# A nanobody against a HigA family antitoxin

The surface covered by this nanobody had two main parts: an extended stretch near the target's N-terminus, and a helix presenting tyrosine, isoleucine and histidine side chains. A short loop beside them completed the site. The target was a HigA family addiction module antitoxin from Xanthomonadaceae, and the binder was a 125-residue VHH. All structures and binding changes described here were computed predictions, not laboratory measurements.

Target sequence: MKRLPSAQESSSNMPTLSDHPGKRLAKLLAERNITPYRCATDMRVSKPRIYELAKCQGSVTPALALRLGLYFGDGAEEWMSAQTRYDLAIHAIELHAELKNIRPLKLSDAPNSNQGQTP

Starting nanobody: QVQLQESGGGLVQAGGSLRLSCTTSGFTSSIKAISWFRQAPGEEREFVGAIMTSDGSTYYADSVKGRFTISRDNAKNTFYLQMNSLKTEDTAVYYCAAFTLLSGGGSSFVLRIYWGQGTQVTVSS

Predicted starting complex, target first:
């Protein structure tokens, strides 16, 4: 008797599964014809750090975001937003079982309010 | 018919290595991530790591970082868990899981998770 794969459905306003910020870096380097070596040198960041990021490994810290935002001119917040969206996607996968047990707050579960005025 | 098939489990001495495989077939929605979980007797299923299919990025639980590596083959049908420097606490049933995104309309979406049947890994001292 064959075992069937199990399926488990969850529904929520979960973050969209998002690309690693390194994909943005790799695209910018290709469009601007800049090597990872030159990018790392110009930003005064270790070369392995930039090579790994362009391969979608590692992470963008706030310090790196400031350097990237200045270097490419798109601002540190764009890089931090990309990293945040990716982190949320990964952790939604990691924590999926625990998150499905959290129920959204229902308005009907809120404490009774004293309106002060009745019709 | 959606299928996930793990293979490659077995008995290995501490300090050794083992490679698990997860072969996927029959998916009508695109797989967004493949992850590995493990479950030791009497414990809850524990996250091991994941690979995002769109960019190949990987993420690992702290307990396995530097020892385990997730990869995929060129055909996109098989994903691997390379386990190095194995310890007795790595003994568990290992499951692969495929995460797909089902359309939910509007701004909401549904994650559907497909589980394999599991493969036993036993690390002896």
């Amino acid at each position: 008797m064959k075992r069937l794969p199990s399926a488990q459905e969850s529904s929520s306003n979960m973050p969209t599964l998002s690309d690693h910020p390194g994909k943005r870096l790799a695209k910018l380097l290709a469009e601007r014809n800049i090597t990872p070596y030159r990018c790392a040198t110009d930003m005064r960041v270790s070369k392995p750090r930039i090579y790994e990021l362009a391969k979608c490994q590692g992470s963008v810290t706030p310090a790196l975001a400031l350097r990237l935002g200045l270097y490419f001119g798109d601002g540190a917040e764009e890089w931090m937003s990309a990293q945040t969206r990716y982190d949320l996607a990964i952790h939604a996968i990691e924590l999926h079982a625990e998150l499905k047990n959290i129920r959204p707050l229902k308005l009907s579960d809120a404490p009774n309010s004293n309106q002060g005025q009745t019709p | 018919q959606v299928q996930l098939q793990e293979s490659g489990g077995g008995l290995v001495q501490a300090g050794g290595s083992l490679r698990l495989s997860c072969t996927t077939s029959g998916f009508t929605s695109s797989i967004k991530a493949i992850s590995w979980f493990r479950q030791a007797p009497g414990e809850e299923r524990e996250f091991v790591g994941a690979i995002m299919t769109s960019d190949g990025s990987t993420y690992y639980a702290d307990s396995v970082k530097g020892r385990f590596t997730i990869s995929r083959d060129n055909a996109k049908n098989t994903f691997y868990l390379q386990m190095n420097s194995l310890k007795t606490e790595d003994t568990a049933v290992y499951y692969c899981a495929a995460f797909t995104l089902l359309s939910g309309g509007g701004s909401s979406f549904v994650l559907r998770i497909y589980w394999g049947q599991g493969t036993q890994v036993t690390v002896s001292s």

Numbering is sequential along each chain and follows no antibody scheme. In the starting model, CDR2 met target Leu17, Asp19 and His20, the loop at Cys56 and Gln57, and the helix from Tyr86 to His91. CDR3 lay along the N-terminal stretch and, together with framework aromatics, covered the helix from Ile93 to His96. In each round, a script applied one or two swaps to the running best, initially the starting design.

## CDR2 at the helix and CDR3 along the N-terminal stretch

In round 1, per the model, Ala50Phe/Met52Trp probably impaired recognition of the target severely. Both positions were in CDR2, where Met52 had nestled against target Leu17, Tyr86 and Ile90, and Ala50 had just reached target Ile93. The variant could not be placed reliably on the target. Methionine can bend to follow a hydrophobic surface, so rigid rings may have crowded this patch, although neither swap was tested alone.

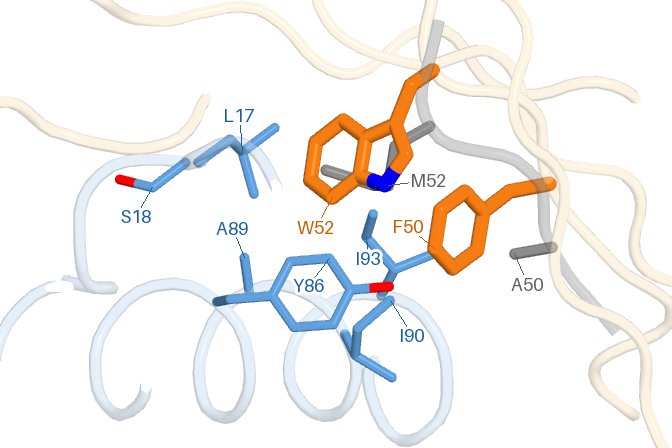
Met52Trp and Ala50Phe near target Leu17, Tyr86, Ile90 and Ile93, with old side chains in gray, new ones in orange and target residues in blue. The close-ups each come from a single predicted structure, whose polar contacts are dashed; the description keeps to bonds found in a majority of the models.

Carrying Phe109Leu/Ile113Tyr, the round 2 nanobody was predicted to be a much weaker binder than the running best. In CDR3, Phe109 had rested on target Met14, Pro15 and Thr16. Ile113 had leaned on target His96 while its backbone hydrogen-bonded to that of Gln8. No trustworthy arrangement emerged for the variant. Leucine may have covered less surface than the ring, or tyrosine may have disturbed the backbone pairing.

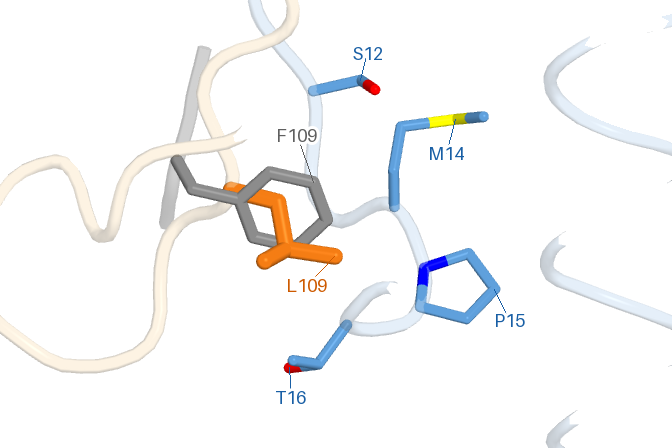
Phe109Leu laid onto the earlier pose, beside target Ser12, Met14, Pro15 and Thr16.

The Phe109Gly swap of round 3 seemed to hurt predicted binding badly. Glycine left no side chain to cover target Met14 through Thr16, and the modelled complex became uncertain. This single swap showed that position 109 mattered in the starting design, plausibly through packing, though glycine could also have loosened the loop.

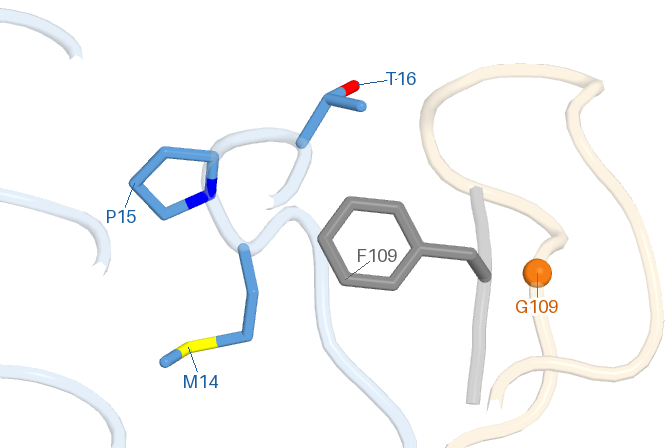
Phe109Gly overlaid on the earlier pose, with target Met14, Pro15 and Thr16.

For Gly56Ala/Leu111Thr in round 4, predicted affinity was heavily compromised. Gly56 in CDR2 had only grazed target Gln57, and Leu111 in CDR3 had brushed target Ser10 and Leu17. Such light contacts did not explain the loss, and the variant had no dependable pose to inspect. Either swap might have altered the shape of its loop.

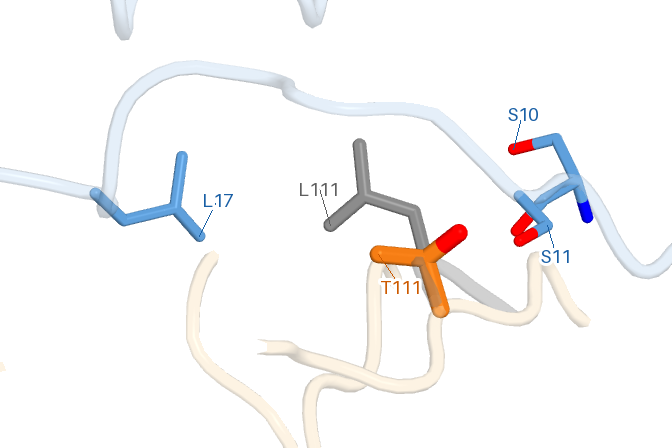
Leu111Thr placed on the earlier pose, near target Ser10, Ser11 and Leu17.

The Phe109Arg mutant of round 5 was expected to bind less avidly than the running best. A flexible, charged side chain replaced the ring on target Met14, Pro15 and Thr16, and the binder's placement was again unresolved. The decline was milder than with glycine, perhaps because arginine's long aliphatic stem can partly stand in for a hydrophobic group.

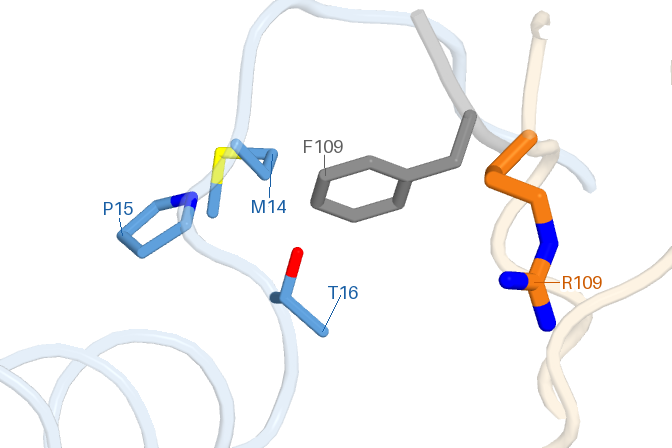
Phe109Arg superimposed on the earlier pose, next to target Met14, Pro15 and Thr16.

Introducing Met52Ile in round 6 gave much looser predicted binding. Isoleucine is hydrophobic and about as large as methionine, yet the model no longer settled on a complex. Because it branches close to the backbone, it may have been unable to follow methionine's path among target Leu17, Tyr86 and Ile90. A need for a slender, flexible chain would also fit the earlier tryptophan variant. The starting design remained the running best.

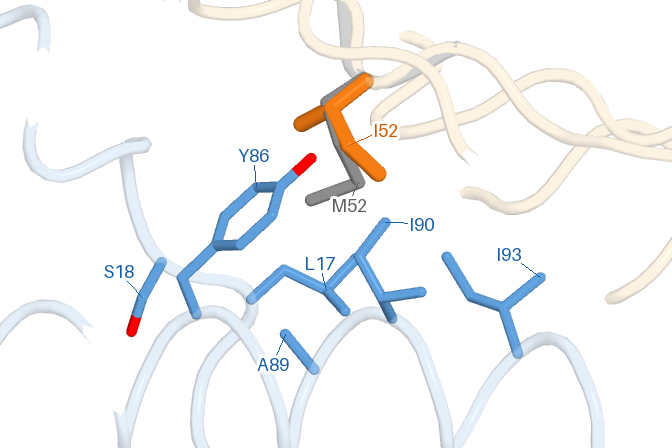
Met52Ile laid onto the earlier pose, among target Leu17, Tyr86, Ile90 and Ile93.

## The flanks and middle of CDR3

In round 7, per the model, Gly56Ala/Arg112Asp probably enhanced recognition of the target, and both swaps were carried forward. Ala56 grazed target Gln57 just as glycine had. Arg112 in CDR3 had formed a salt bridge with target Glu9, whereas Asp112 had no consistent partner. Packing was also lost between binder Phe109, Val110 and Tyr114 and target Thr16, Ser11 and Ala7, respectively.

These losses did not account for a gain, and neither swap could be credited alone. The salt bridge was evidently dispensable, however. Alanine was also tolerated at position 56, which cast suspicion on Leu111Thr in round 4.

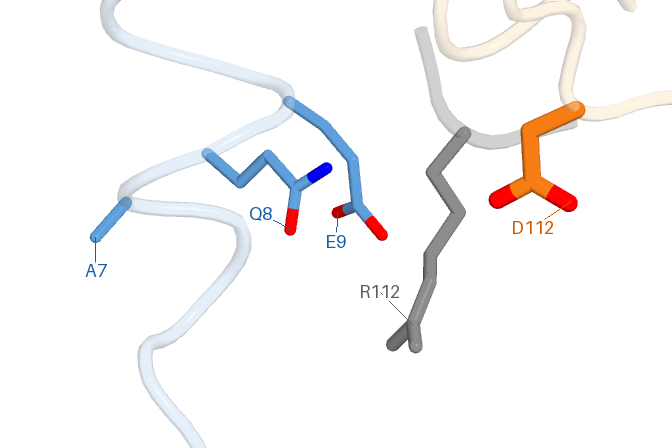
Arg112Asp beside target Ala7, Gln8 and Glu9.

With Phe99Asn/Ser108Arg, the round 8 design was probably a far weaker binder than the running best, as modelled. In CDR3, Phe99 had lain against target Ile93 and His96, and Ser108 had hydrogen-bonded to target Asn13. The variant yielded no reliable complex. Small, polar asparagine would be a poor substitute for a ring on the helix, while arginine may have been too long to preserve serine's bond. Either could have been responsible.

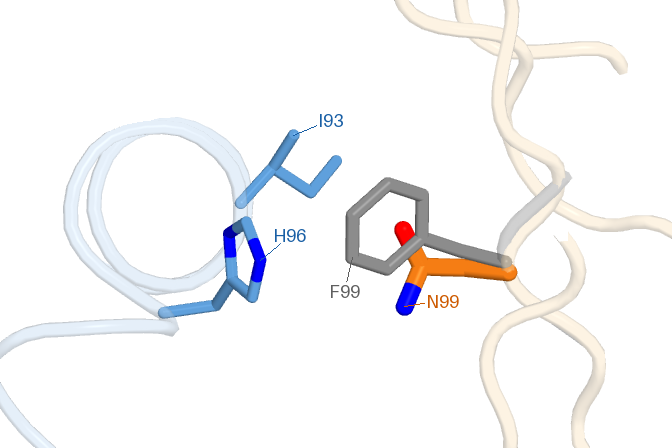
Phe99Asn overlaid on the earlier pose, with target Ile93 and His96.

The Leu102Arg swap in round 9 appeared to hurt computed binding greatly. Leu102 in CDR3 had made no lasting contact with the target, and the arginine variant's position was uncertain, so contacts offered no explanation. A long, charged side chain may have been hard to accommodate in the loop as it then lay.

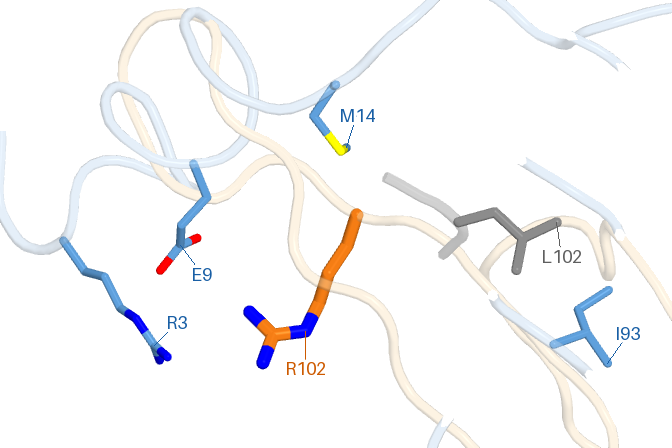
Leu102Arg placed on the earlier pose, with target Arg3, Glu9, Met14 and Ile93.

For Ser103Trp/Ser107Pro in round 10, predicted affinity improved, and this variant became the running best. Ser103 had lacked a regular partner, and Ser107 had only skimmed target Asn13. Neither new CDR3 residue held a stable contact, but the binder shifted on the target. Proline restricts the backbone and tryptophan adds bulk, so the pair may have favored a different loop shape. Their separate contributions were unknown.

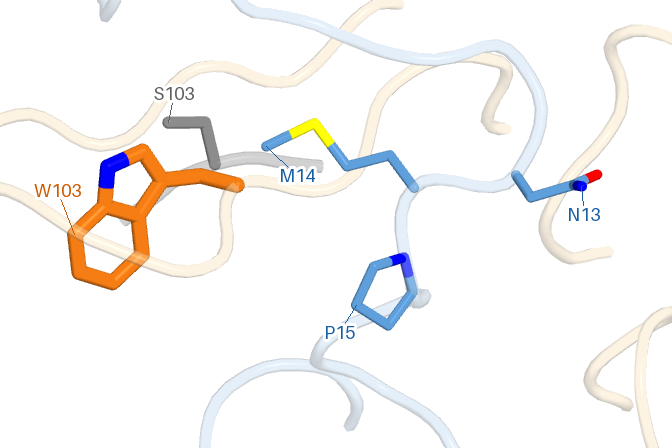
Ser103Trp with target Asn13, Met14 and Pro15.

The Phe109Arg mutant, made from this new running best in round 11, was expected to bind far less avidly. By then Phe109 had no persistent contact with the target. Arg109 had none either, and the variant adopted a different pose. Lost packing therefore could not explain the result. Since every variant replacing this ring had fared worse, it may also have helped to organize CDR3.

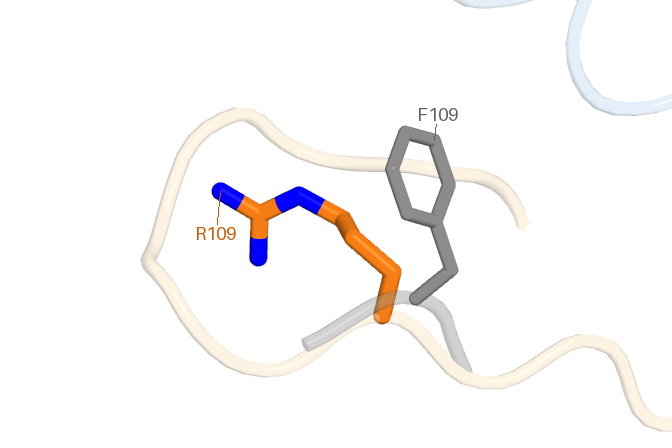
Phe109Arg with the old binder laid onto the new pose and no target residue close enough to draw.

## The helix face and its neighboring loops

Introducing Ala33Asp in round 12 led to much looser binding in the prediction. Ala33 in CDR1 had lightly touched target Ile93, and the variant could not be positioned with any certainty. A carboxylate beside isoleucine would give up water without gaining a polar partner from that side chain, a likely reason for the penalty.

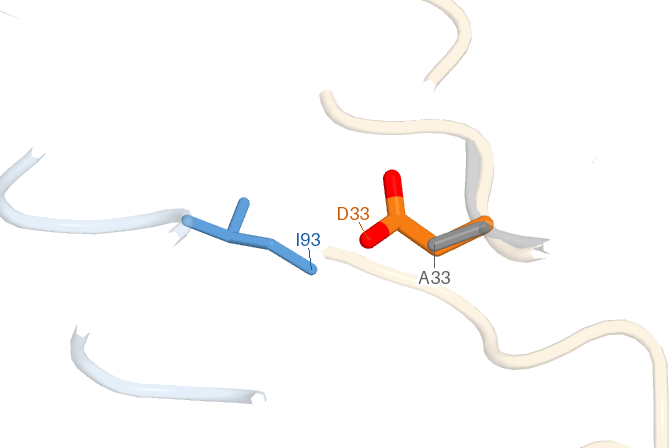
Ala33Asp superimposed on the earlier pose, next to target Ile93.

In round 13, the model indicated that Ser57Leu/Phe99Met probably impaired recognition sharply. Ser57 in CDR2 had fitted against target His20, Cys56 and Tyr86 and hydrogen-bonded to the tyrosine, while Phe99 had covered target Ile93. The new contacts could not be established. Leucine lacks serine's hydroxyl and needs more room, and methionine lacks phenylalanine's flat face, so both swaps were plausible causes.

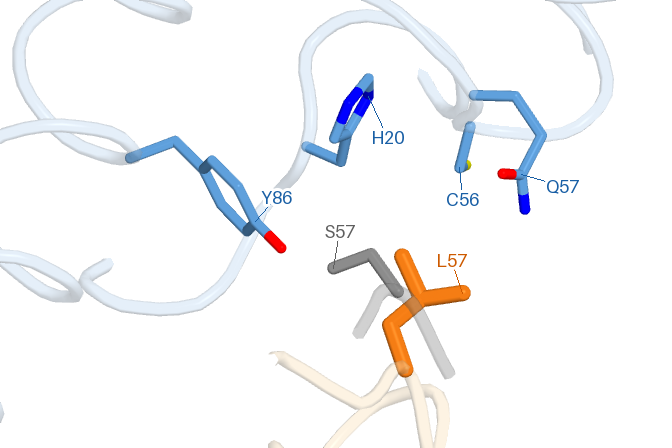
Ser57Leu among target His20, Cys56, Gln57 and Tyr86.

Carrying Met52Trp/Ser57Asp, the round 14 nanobody was predicted to bind much more weakly than the running best. Met52 had been lying against target Tyr86, Ile90 and Ile93, with Ser57 still bonded to Tyr86. No convincing pose was found. Tryptophan may have been too bulky for the helix face, and aspartate added charge to a region where binder Asp55 had started out close to target Asp19. The two effects could not be separated.

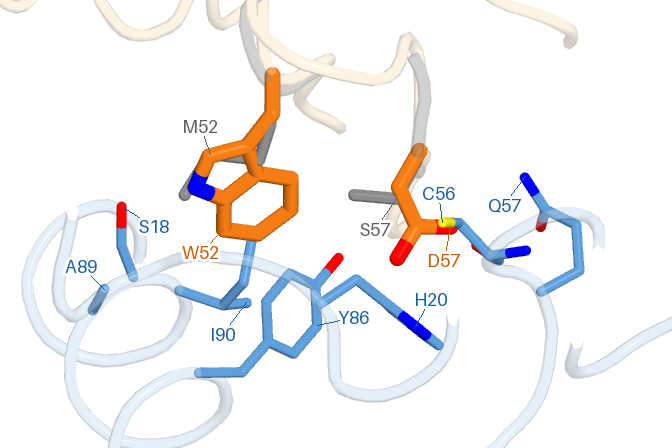
Met52Trp and Ser57Asp laid onto the earlier pose, near target His20, Cys56, Tyr86 and Ile90.

The Ser35Val/Leu111Thr pair in round 15 seemed to do considerable harm to modelled binding. Ser35 in CDR1 had just reached target Ile93, while Leu111, in the shifted pose, had sat against target Ala92 and His96. The variant's placement was unreliable. Shorter, more polar threonine may have weakened that packing, and valine may have crowded the helix. Both variants containing Leu111Thr had fared poorly, but it was never tested alone.

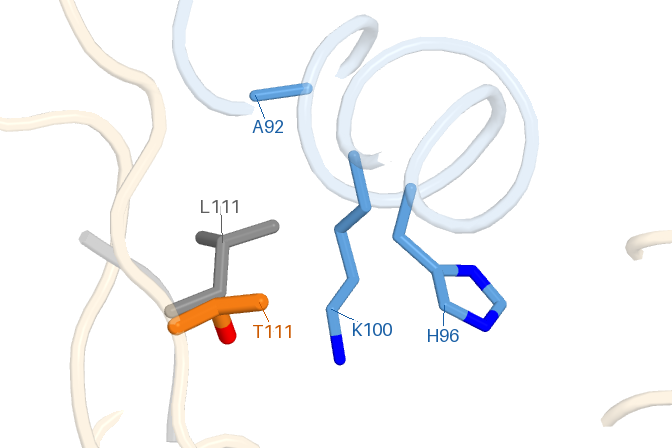
Leu111Thr near target Ala92, His96 and Lys100.

The Leu102Arg mutant of round 16 was expected to bind more avidly than the running best, and the swap was kept. Leu102 had by then come to rest on target Ile93, whereas Arg102 only brushed target Ser10. The pose shifted again: binder Lys32 and Met52 regained target Leu17, binder Leu101 met target Thr16, and binder Leu111 left target His96.

The benefit probably came from this rearrangement more than from arginine's own contact. The same swap had been strongly unfavorable in round 9, and the two backgrounds differed only by Ser103Trp/Ser107Pro, so its effect depended on the rest of CDR3.

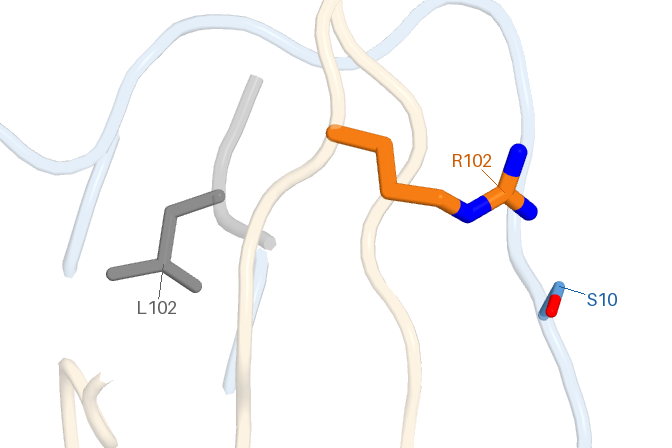
Leu102Arg near target Ser10, with the old binder laid onto the new pose.

## The interface as a whole

The best design overall combined Gly56Ala/Leu102Arg/Ser103Trp/Ser107Pro/Arg112Asp. It was predicted to bind far better than the start, and its interface was modelled with confidence.

Final nanobody: QVQLQESGGGLVQAGGSLRLSCTTSGFTSSIKAISWFRQAPGEEREFVGAIMTSDASTYYADSVKGRFTISRDNAKNTFYLQMNSLKTEDTAVYYCAAFTLRWGGGPSFVLDIYWGQGTQVTVSS

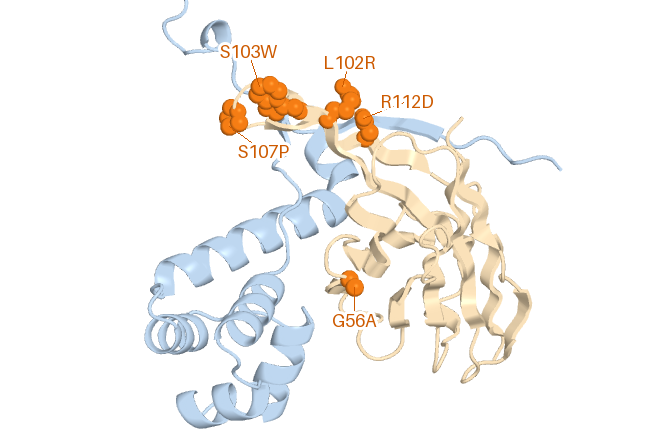
The whole final complex, with the target in pale blue, the binder in pale orange and side chains that differ from the start as orange spheres.

In this model, CDR3 and the framework after it ran along the target's N-terminal strand. The backbone of binder Phe109 paired with that of target Asn13 and Met14, Leu111 with Ser11, Ile113 with Glu9, and Trp115 with Ala7. Binder Asp112 now hydrogen-bonded to target Ser10.

Along this stretch, the predictions favored backbone pairing supported by hydrophobic side chains: phenylalanine at binder position 109 and leucines at 101 and 111, over target Met14, Thr16 and Leu17. At the helix, they favored flexible methionine at 52 between target Leu17 and Ile90, and a small, uncharged residue at 33. Paired swaps also suggested keeping a small hydrogen-bonding residue at 57 for target Tyr86 and an aromatic ring at 99 for target Ile93 and His96. Framework Phe37, Phe47 and Trp115 covered target Glu94 and His96 but were never varied.

The predictions disfavored branching or, less certainly, bulk at binder position 52, charge at 33, and loss of the ring at 109. They did not require a salt bridge to target Glu9. The swaps they favored lay mostly in CDR3, at positions left with little direct contact, and arginine at 102 was favored only once Trp103 and Pro107 were present.